An isoleucine in a helical stretch sits at the heart of this binding site, ringed by a nanobody's aromatic side chains. It belongs to the target, a bacterial cytoplasmic protein, or possibly one domain of it. All structures and outcomes here are model predictions, and experiments might tell a different story.

Target sequence: MFVNWALAQVTASEDPLIIEPTHYKVRFENDRVRVLEGFDAPGEKIAMHGHPDTLMVVLSPFKRKLTLGNGRIIETESKPGDVRWMPKQSHAGENIGDTETRALFIEFKQPAR

Starting nanobody: EVQLLESGGGEVQPGGSLRLSCAASGFTLSNVYVSWYRQAPGKQREWVSTIINDSEIVYAESVKGRFTISRDNAKNTLYLQMSSLRAEDTAVYYCAKLDYYGQSRSDNYVSWGQGTLVTVKP

Numbering runs sequentially along each chain, not by an antibody scheme. At the start, the binder's Tyr33, Tyr37 and Trp47 surround that isoleucine, Ile18, while the CDR3 loop reaches the target strand around Val26.

## Candidate 1: G102P/S104D

In CDR3, Gly102 has no stable contact and Ser104 only brushes target Val26. What does G102P/S104D do?

Predicted binding is improved, and both edits are kept. Pro102 rests against target Glu29, while Asp104 finds no partner. Proline may also stiffen the loop, though neither edit is tested alone.

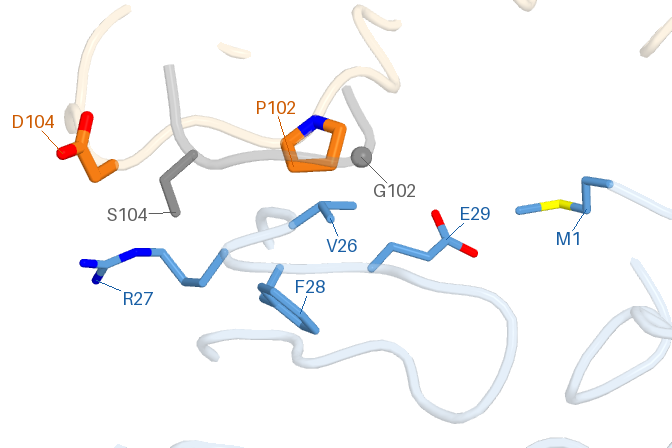
G102P/S104D near target Val26 to Glu29, with old side chains gray, new ones orange and target residues blue. The close-ups each come from a single predicted structure, whose polar contacts are dashed; the text counts only contacts that most of the models share.

## Candidate 2: I57K/Q103G

Neither Ile57 in CDR2 nor Gln103 in CDR3 holds on to the target. Does I57K/Q103G matter?

The modelled interaction gets stronger, making this the running best. Lys57 stays unengaged, but Gly103 forms a backbone-to-backbone hydrogen bond with target Glu29. Binder Ser106 gains contacts with target Phe28 and Glu29, and binder Asp107 forms a salt bridge with target Lys25. Glycine's flexibility may let the loop settle against the strand.

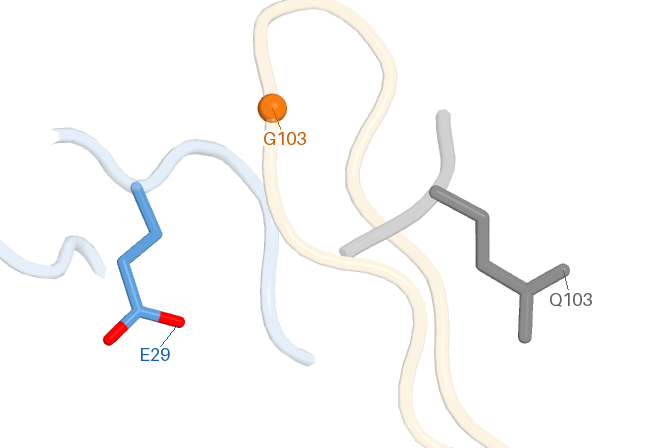
Q103G beside target Glu29, with the old binder laid onto the new pose.

## Candidate 3: T50E/V58H

In CDR2, Thr50 grazes target Ile18, and Val58 sits against target Ala12 and Ser13. How does T50E/V58H fare?

Computed binding goes down sharply, and the edits are dropped. The binder can no longer be placed reliably. A charge near Ile18 or a bulkier ring near Ala12 could be responsible.

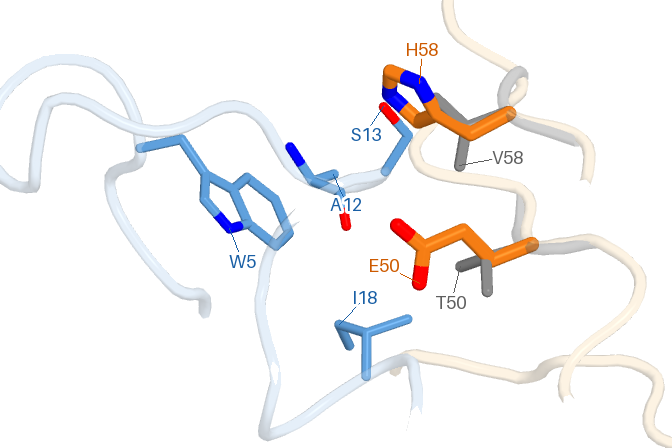
T50E/V58H laid onto the earlier pose, near target Ala12, Ser13 and Ile18.

## Candidate 4: Y33Q/S106D

Tyr33 in CDR1 now touches target Phe2, Val3 and Trp5, hydrogen-bonding to Val3's backbone. Binder Ser106 lies along target Val26 to Phe28 and bonds to Glu29's backbone. What follows from Y33Q/S106D?

The pair is predicted to destabilize the complex greatly and is discarded. Gln33 loses touch with the target. Asp106 pairs with target Lys25, but CDR3's hydrogen bonds rearrange, with binder Asn108 losing those to target Tyr24 and Lys25. The new salt bridge apparently cannot cover the losses.

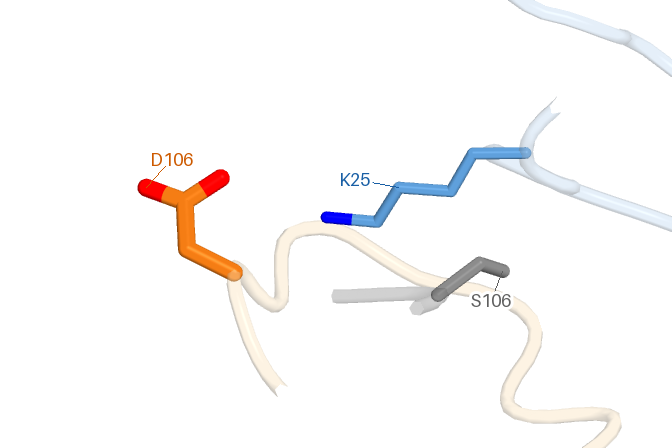
S106D beside target Lys25, with the old binder laid onto the new pose.

## Candidate 5: S30N/Y33F

What about S30N/Y33F, which changes the unengaged Ser30 in CDR1 and strips the hydroxyl from Tyr33, beside target Val3?

Predicted binding is much reduced, so the running best stands. Asn30 remains free, while Phe33 contacts target Ile18 instead of the N-terminal residues, and CDR3 loses some strand contacts. The missing hydroxyl is a plausible cause, though it is not isolated.

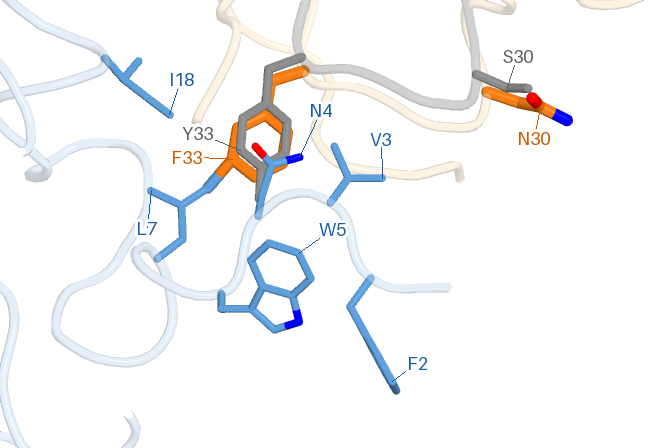
S30N/Y33F with target Phe2, Val3, Trp5 and Ile18.

## Candidate 6: V58T

V58T replaces a methyl with a hydroxyl where the binder meets target Ala12 and Ser13. How does the complex respond?

The modelled interaction gets far weaker, with no dependable pose, and valine stays. Because threonine has nearly the same shape, this spot probably needs a nonpolar side chain.

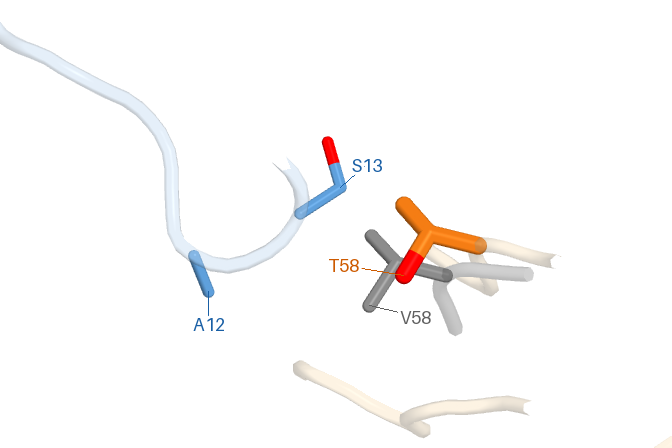
V58T next to target Ala12 and Ser13.

## Candidate 7: S106A/N108D

Binder Ser106 follows the target strand, while binder Asn108 touches target Lys25 and Val26 and hydrogen-bonds along Tyr24 to Val26. Where does S106A/N108D lead?

Computed binding falls steeply, and neither edit is kept. No reliable pose emerges. Both edits remove side-chain hydrogen-bond donors, which the strand's backbone may need.

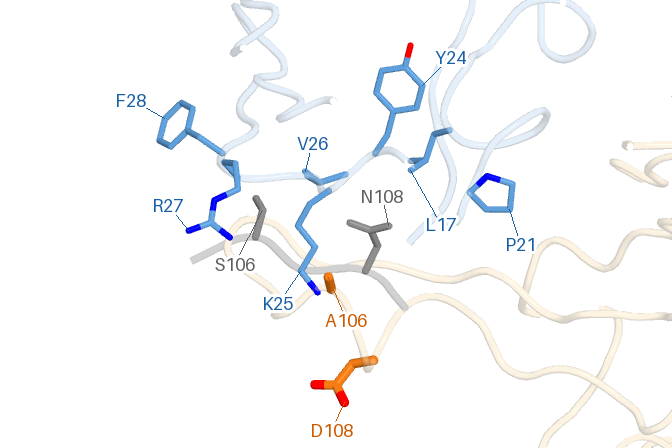
S106A/N108D laid onto the earlier pose, along target Tyr24 to Phe28.

## Candidate 8: S55G/S106Y/D107Y/Y109S

Next to the strand-hugging Ser106, binder Asp107 pairs with target Lys25. Ser55 in CDR2 and Tyr109 in CDR3 have no lasting contacts. What comes of S55G/S106Y/D107Y/Y109S?

The set is predicted to stabilize the complex and is carried forward. Tyr107 now covers target Val26, Arg27 and Phe28, while Tyr106 just skims Arg27. Gly55 and Ser109 stay clear, and binder Gly103 loses its backbone bond. Aromatic packing may outweigh the lost polar contacts, but the edits share the credit.

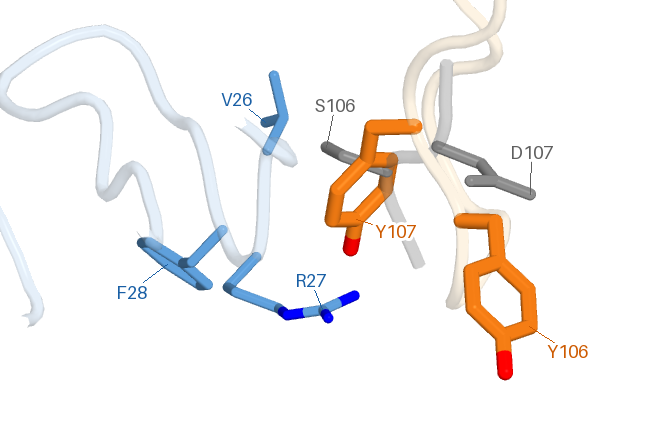
S106Y/D107Y by target Val26, Arg27 and Phe28, with the old binder laid onto the new pose.

## Candidate 9: L98I/Y101F

In CDR3, Leu98 nestles against target Ile18 and Pro21, while Tyr101 has no regular partner. Does L98I/Y101F shift the balance?

Predicted binding is reduced, and the edits are left behind. Ile98 touches the same residues, and Phe101 remains free. Framework Gln44 loses its packing against target Lys45, but the local contacts offer no clear explanation.

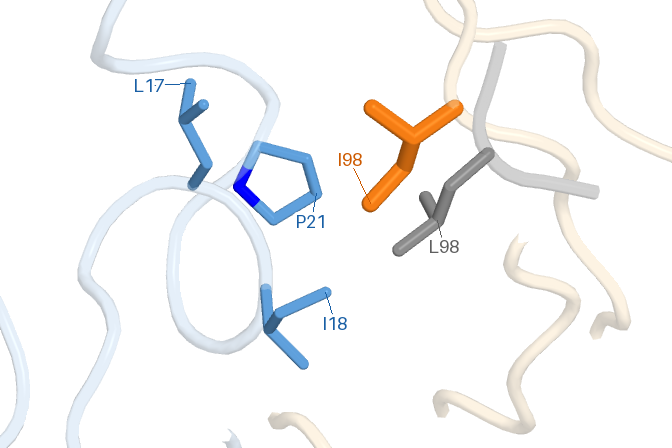
L98I among target Leu17, Ile18 and Pro21.

## Candidate 10: E56K/Y107D

Glu56 in CDR2 is unengaged, whereas binder Tyr107 spans target Val26 to Phe28. What is the effect of E56K/Y107D?

Computed binding goes down, leaving the running best in place. Neither new residue holds the target, although binder Asn53 picks up target Phe2. Losing the ring's broad contact with the strand is the likelier cause.

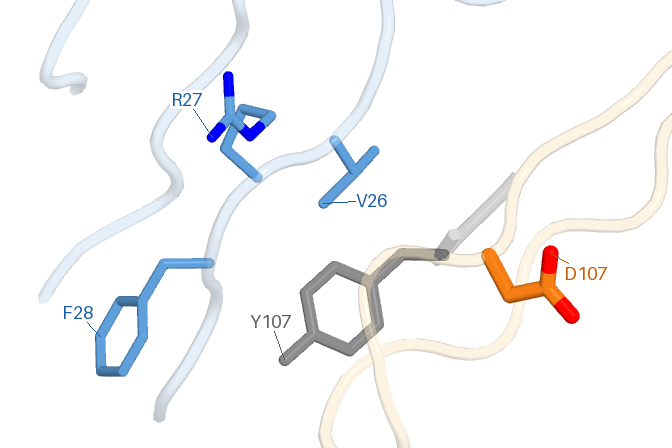
Y107D opposite target Val26, Arg27 and Phe28.

## Candidate 11: Y33W

In the running best, binder Tyr33 leans on target Ile18. How does Y33W compare?

Predicted binding is essentially unchanged, and tyrosine is retained. Trp33 reaches target Trp5 as well as Ile18. Like tyrosine, it combines an aromatic ring with a hydrogen-bond donor, which may explain why it can stand in.

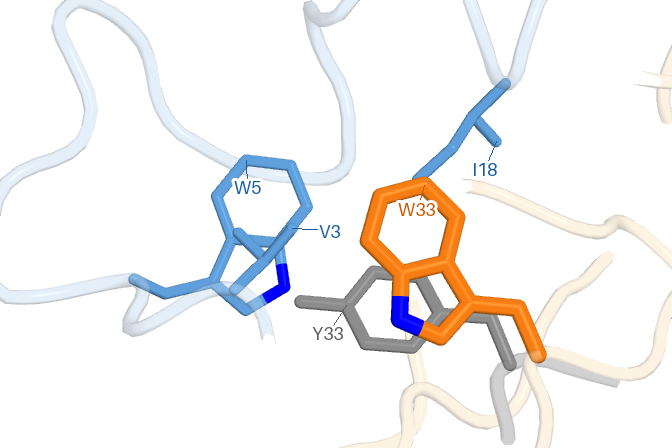
Y33W with target Val3, Trp5 and Ile18.

## Candidate 12: Y33R/N53Y

What if Y33R/N53Y replaces that same tyrosine on target Ile18, along with CDR2's unengaged Asn53?

The modelled interaction gets much weaker, and both edits are set aside. Arg33 still meets target Ile18, and Tyr53 grazes target Phe2. Binder Leu98 gains target Leu17, but binder Tyr100 and Trp112 lose packing against target Glu29 and Pro21, respectively. Arginine's charge may suit this greasy patch poorly.

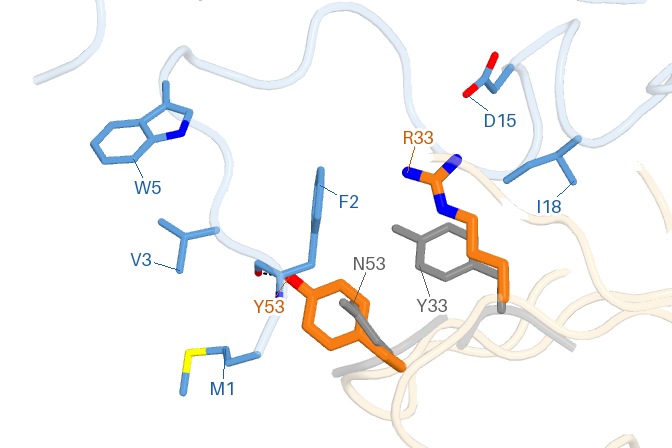
Y33R/N53Y near target Phe2, Trp5 and Ile18.

## Candidate 13: Y100N/Y107R

Binder Tyr100 touches target Leu17 and Val26 and hydrogen-bonds to Glu29, while binder Tyr107 covers the strand. How does Y100N/Y107R turn out?

A large drop in computed binding rules it out. The pose moves, Asn100 hardly reaches target Leu17, and Arg107 has no stable contact. Binder Asn108 also loses its bond to target Val26. The two rings probably help seat CDR3.

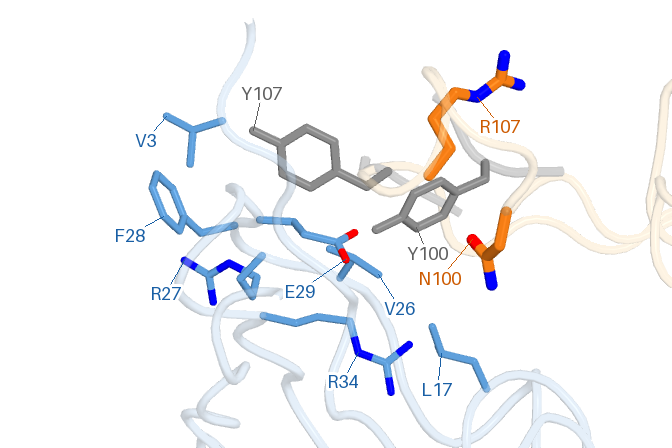
Y100N/Y107R with target Leu17 and Val26 to Glu29.

## Candidate 14: I52L/N53S/Y101R/D104G

Ile52 in CDR2 lightly touches target Ala12, and binder Asn53, Tyr101 and Asp104 lack steady partners. What does I52L/N53S/Y101R/D104G change?

Computed binding stays about level, so the edits are not adopted. Leu52 sits more fully against target Ala12, Arg101 brushes target Glu29, and the other two stay free. These positions seem tolerant, unless opposing effects cancel.

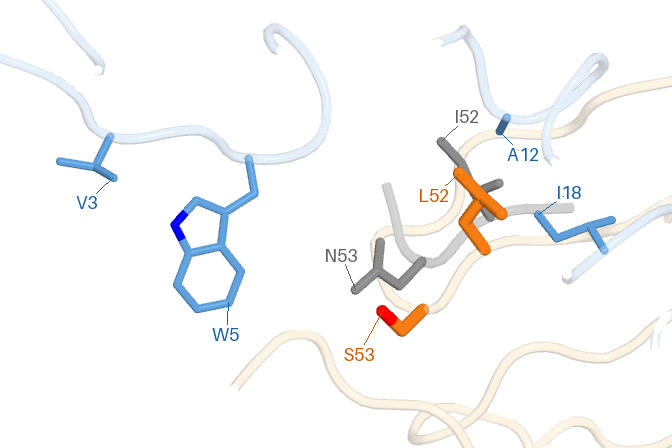
I52L/N53S near target Val3, Trp5, Ala12 and Ile18.

## Candidate 15: N53D

Binder Asn53 still has no lasting contact. What happens when N53D gives it a negative charge?

Computed binding goes up, and this becomes the running best. Asp53 only skims target Val3 and Trp5. Farther away, binder Tyr106 settles against target Lys25 and Arg27 and hydrogen-bonds to Glu37, while binder Tyr100 loses packing against target Glu29. The benefit may therefore be indirect.

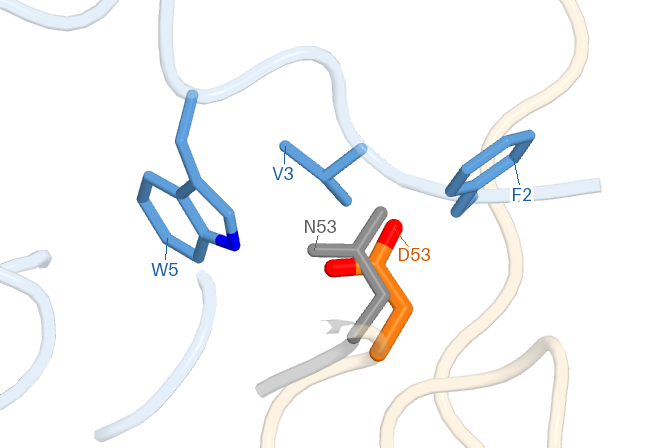
N53D beside target Phe2, Val3 and Trp5.

## Candidate 16: Y33L/D99E/Y106R/Y107L

Binder Tyr33 now touches target Ile18 and hydrogen-bonds to Trp5. In CDR3, Asp99 grazes target Met1, while Tyr106 and Tyr107 together cover target Lys25 to Glu29. What does Y33L/D99E/Y106R/Y107L bring?

It is predicted to destabilize the complex severely and is not kept. Leu33 scarcely reaches target Ile18, and the other new residues make no stable contact, though binder Leu98 gains target Pro21. Removing the tyrosines probably costs both packing and hydrogen bonds.

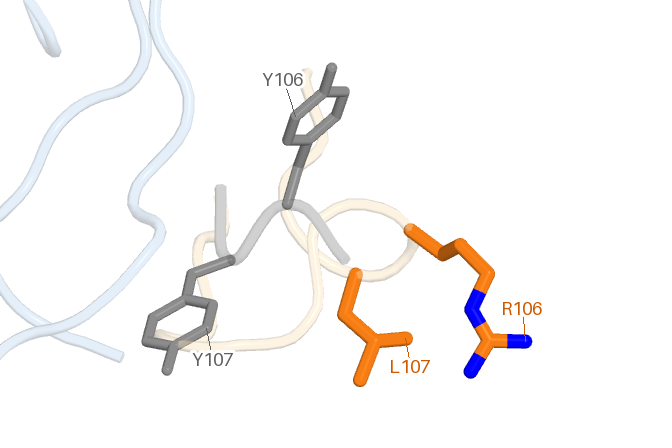
Y106R/Y107L, with the old binder laid onto the new pose and no target residue close enough to draw.

## What the predictions favor

The overall best is candidate 15, whose predicted binding is greatly improved over the start, with a confidently modelled interface. It carries N53D/S55G/I57K/G102P/Q103G/S104D/S106Y/D107Y/Y109S.

Final nanobody: EVQLLESGGGEVQPGGSLRLSCAASGFTLSNVYVSWYRQAPGKQREWVSTIIDDGEKVYAESVKGRFTISRDNAKNTLYLQMSSLRAEDTAVYYCAKLDYYPGDRYYNSVSWGQGTLVTVKP

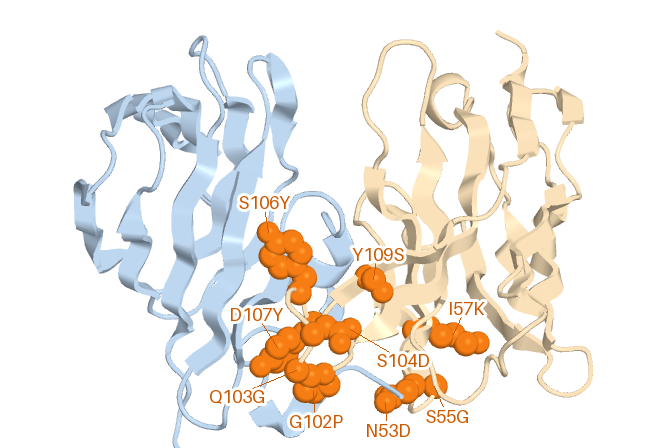
The final complex, with the target pale blue, the binder pale orange and side chains that differ from the start as orange spheres.

The predictions favor an aromatic and nonpolar cradle for target Ile18 and Pro21, built from the binder's Tyr37, Trp47, Leu98, Val110 and Trp112, although only Leu98 among these is ever edited. Binder position 33 does best with an aromatic ring that can donate a hydrogen bond, either tyrosine or tryptophan. Position 58 favors nonpolar valine against target Ala12 and Ser13, and position 53 prefers aspartate to asparagine.

Along the target strand from Tyr24 to Glu29, the models favor tyrosines at binder positions 100, 106 and 107, with Asn108 bonding to the strand's backbone. They argue against polar residues at 58, even a similarly shaped threonine. With less certainty, since those edits come in groups, they also argue against trading the interface tyrosines for charged or smaller side chains.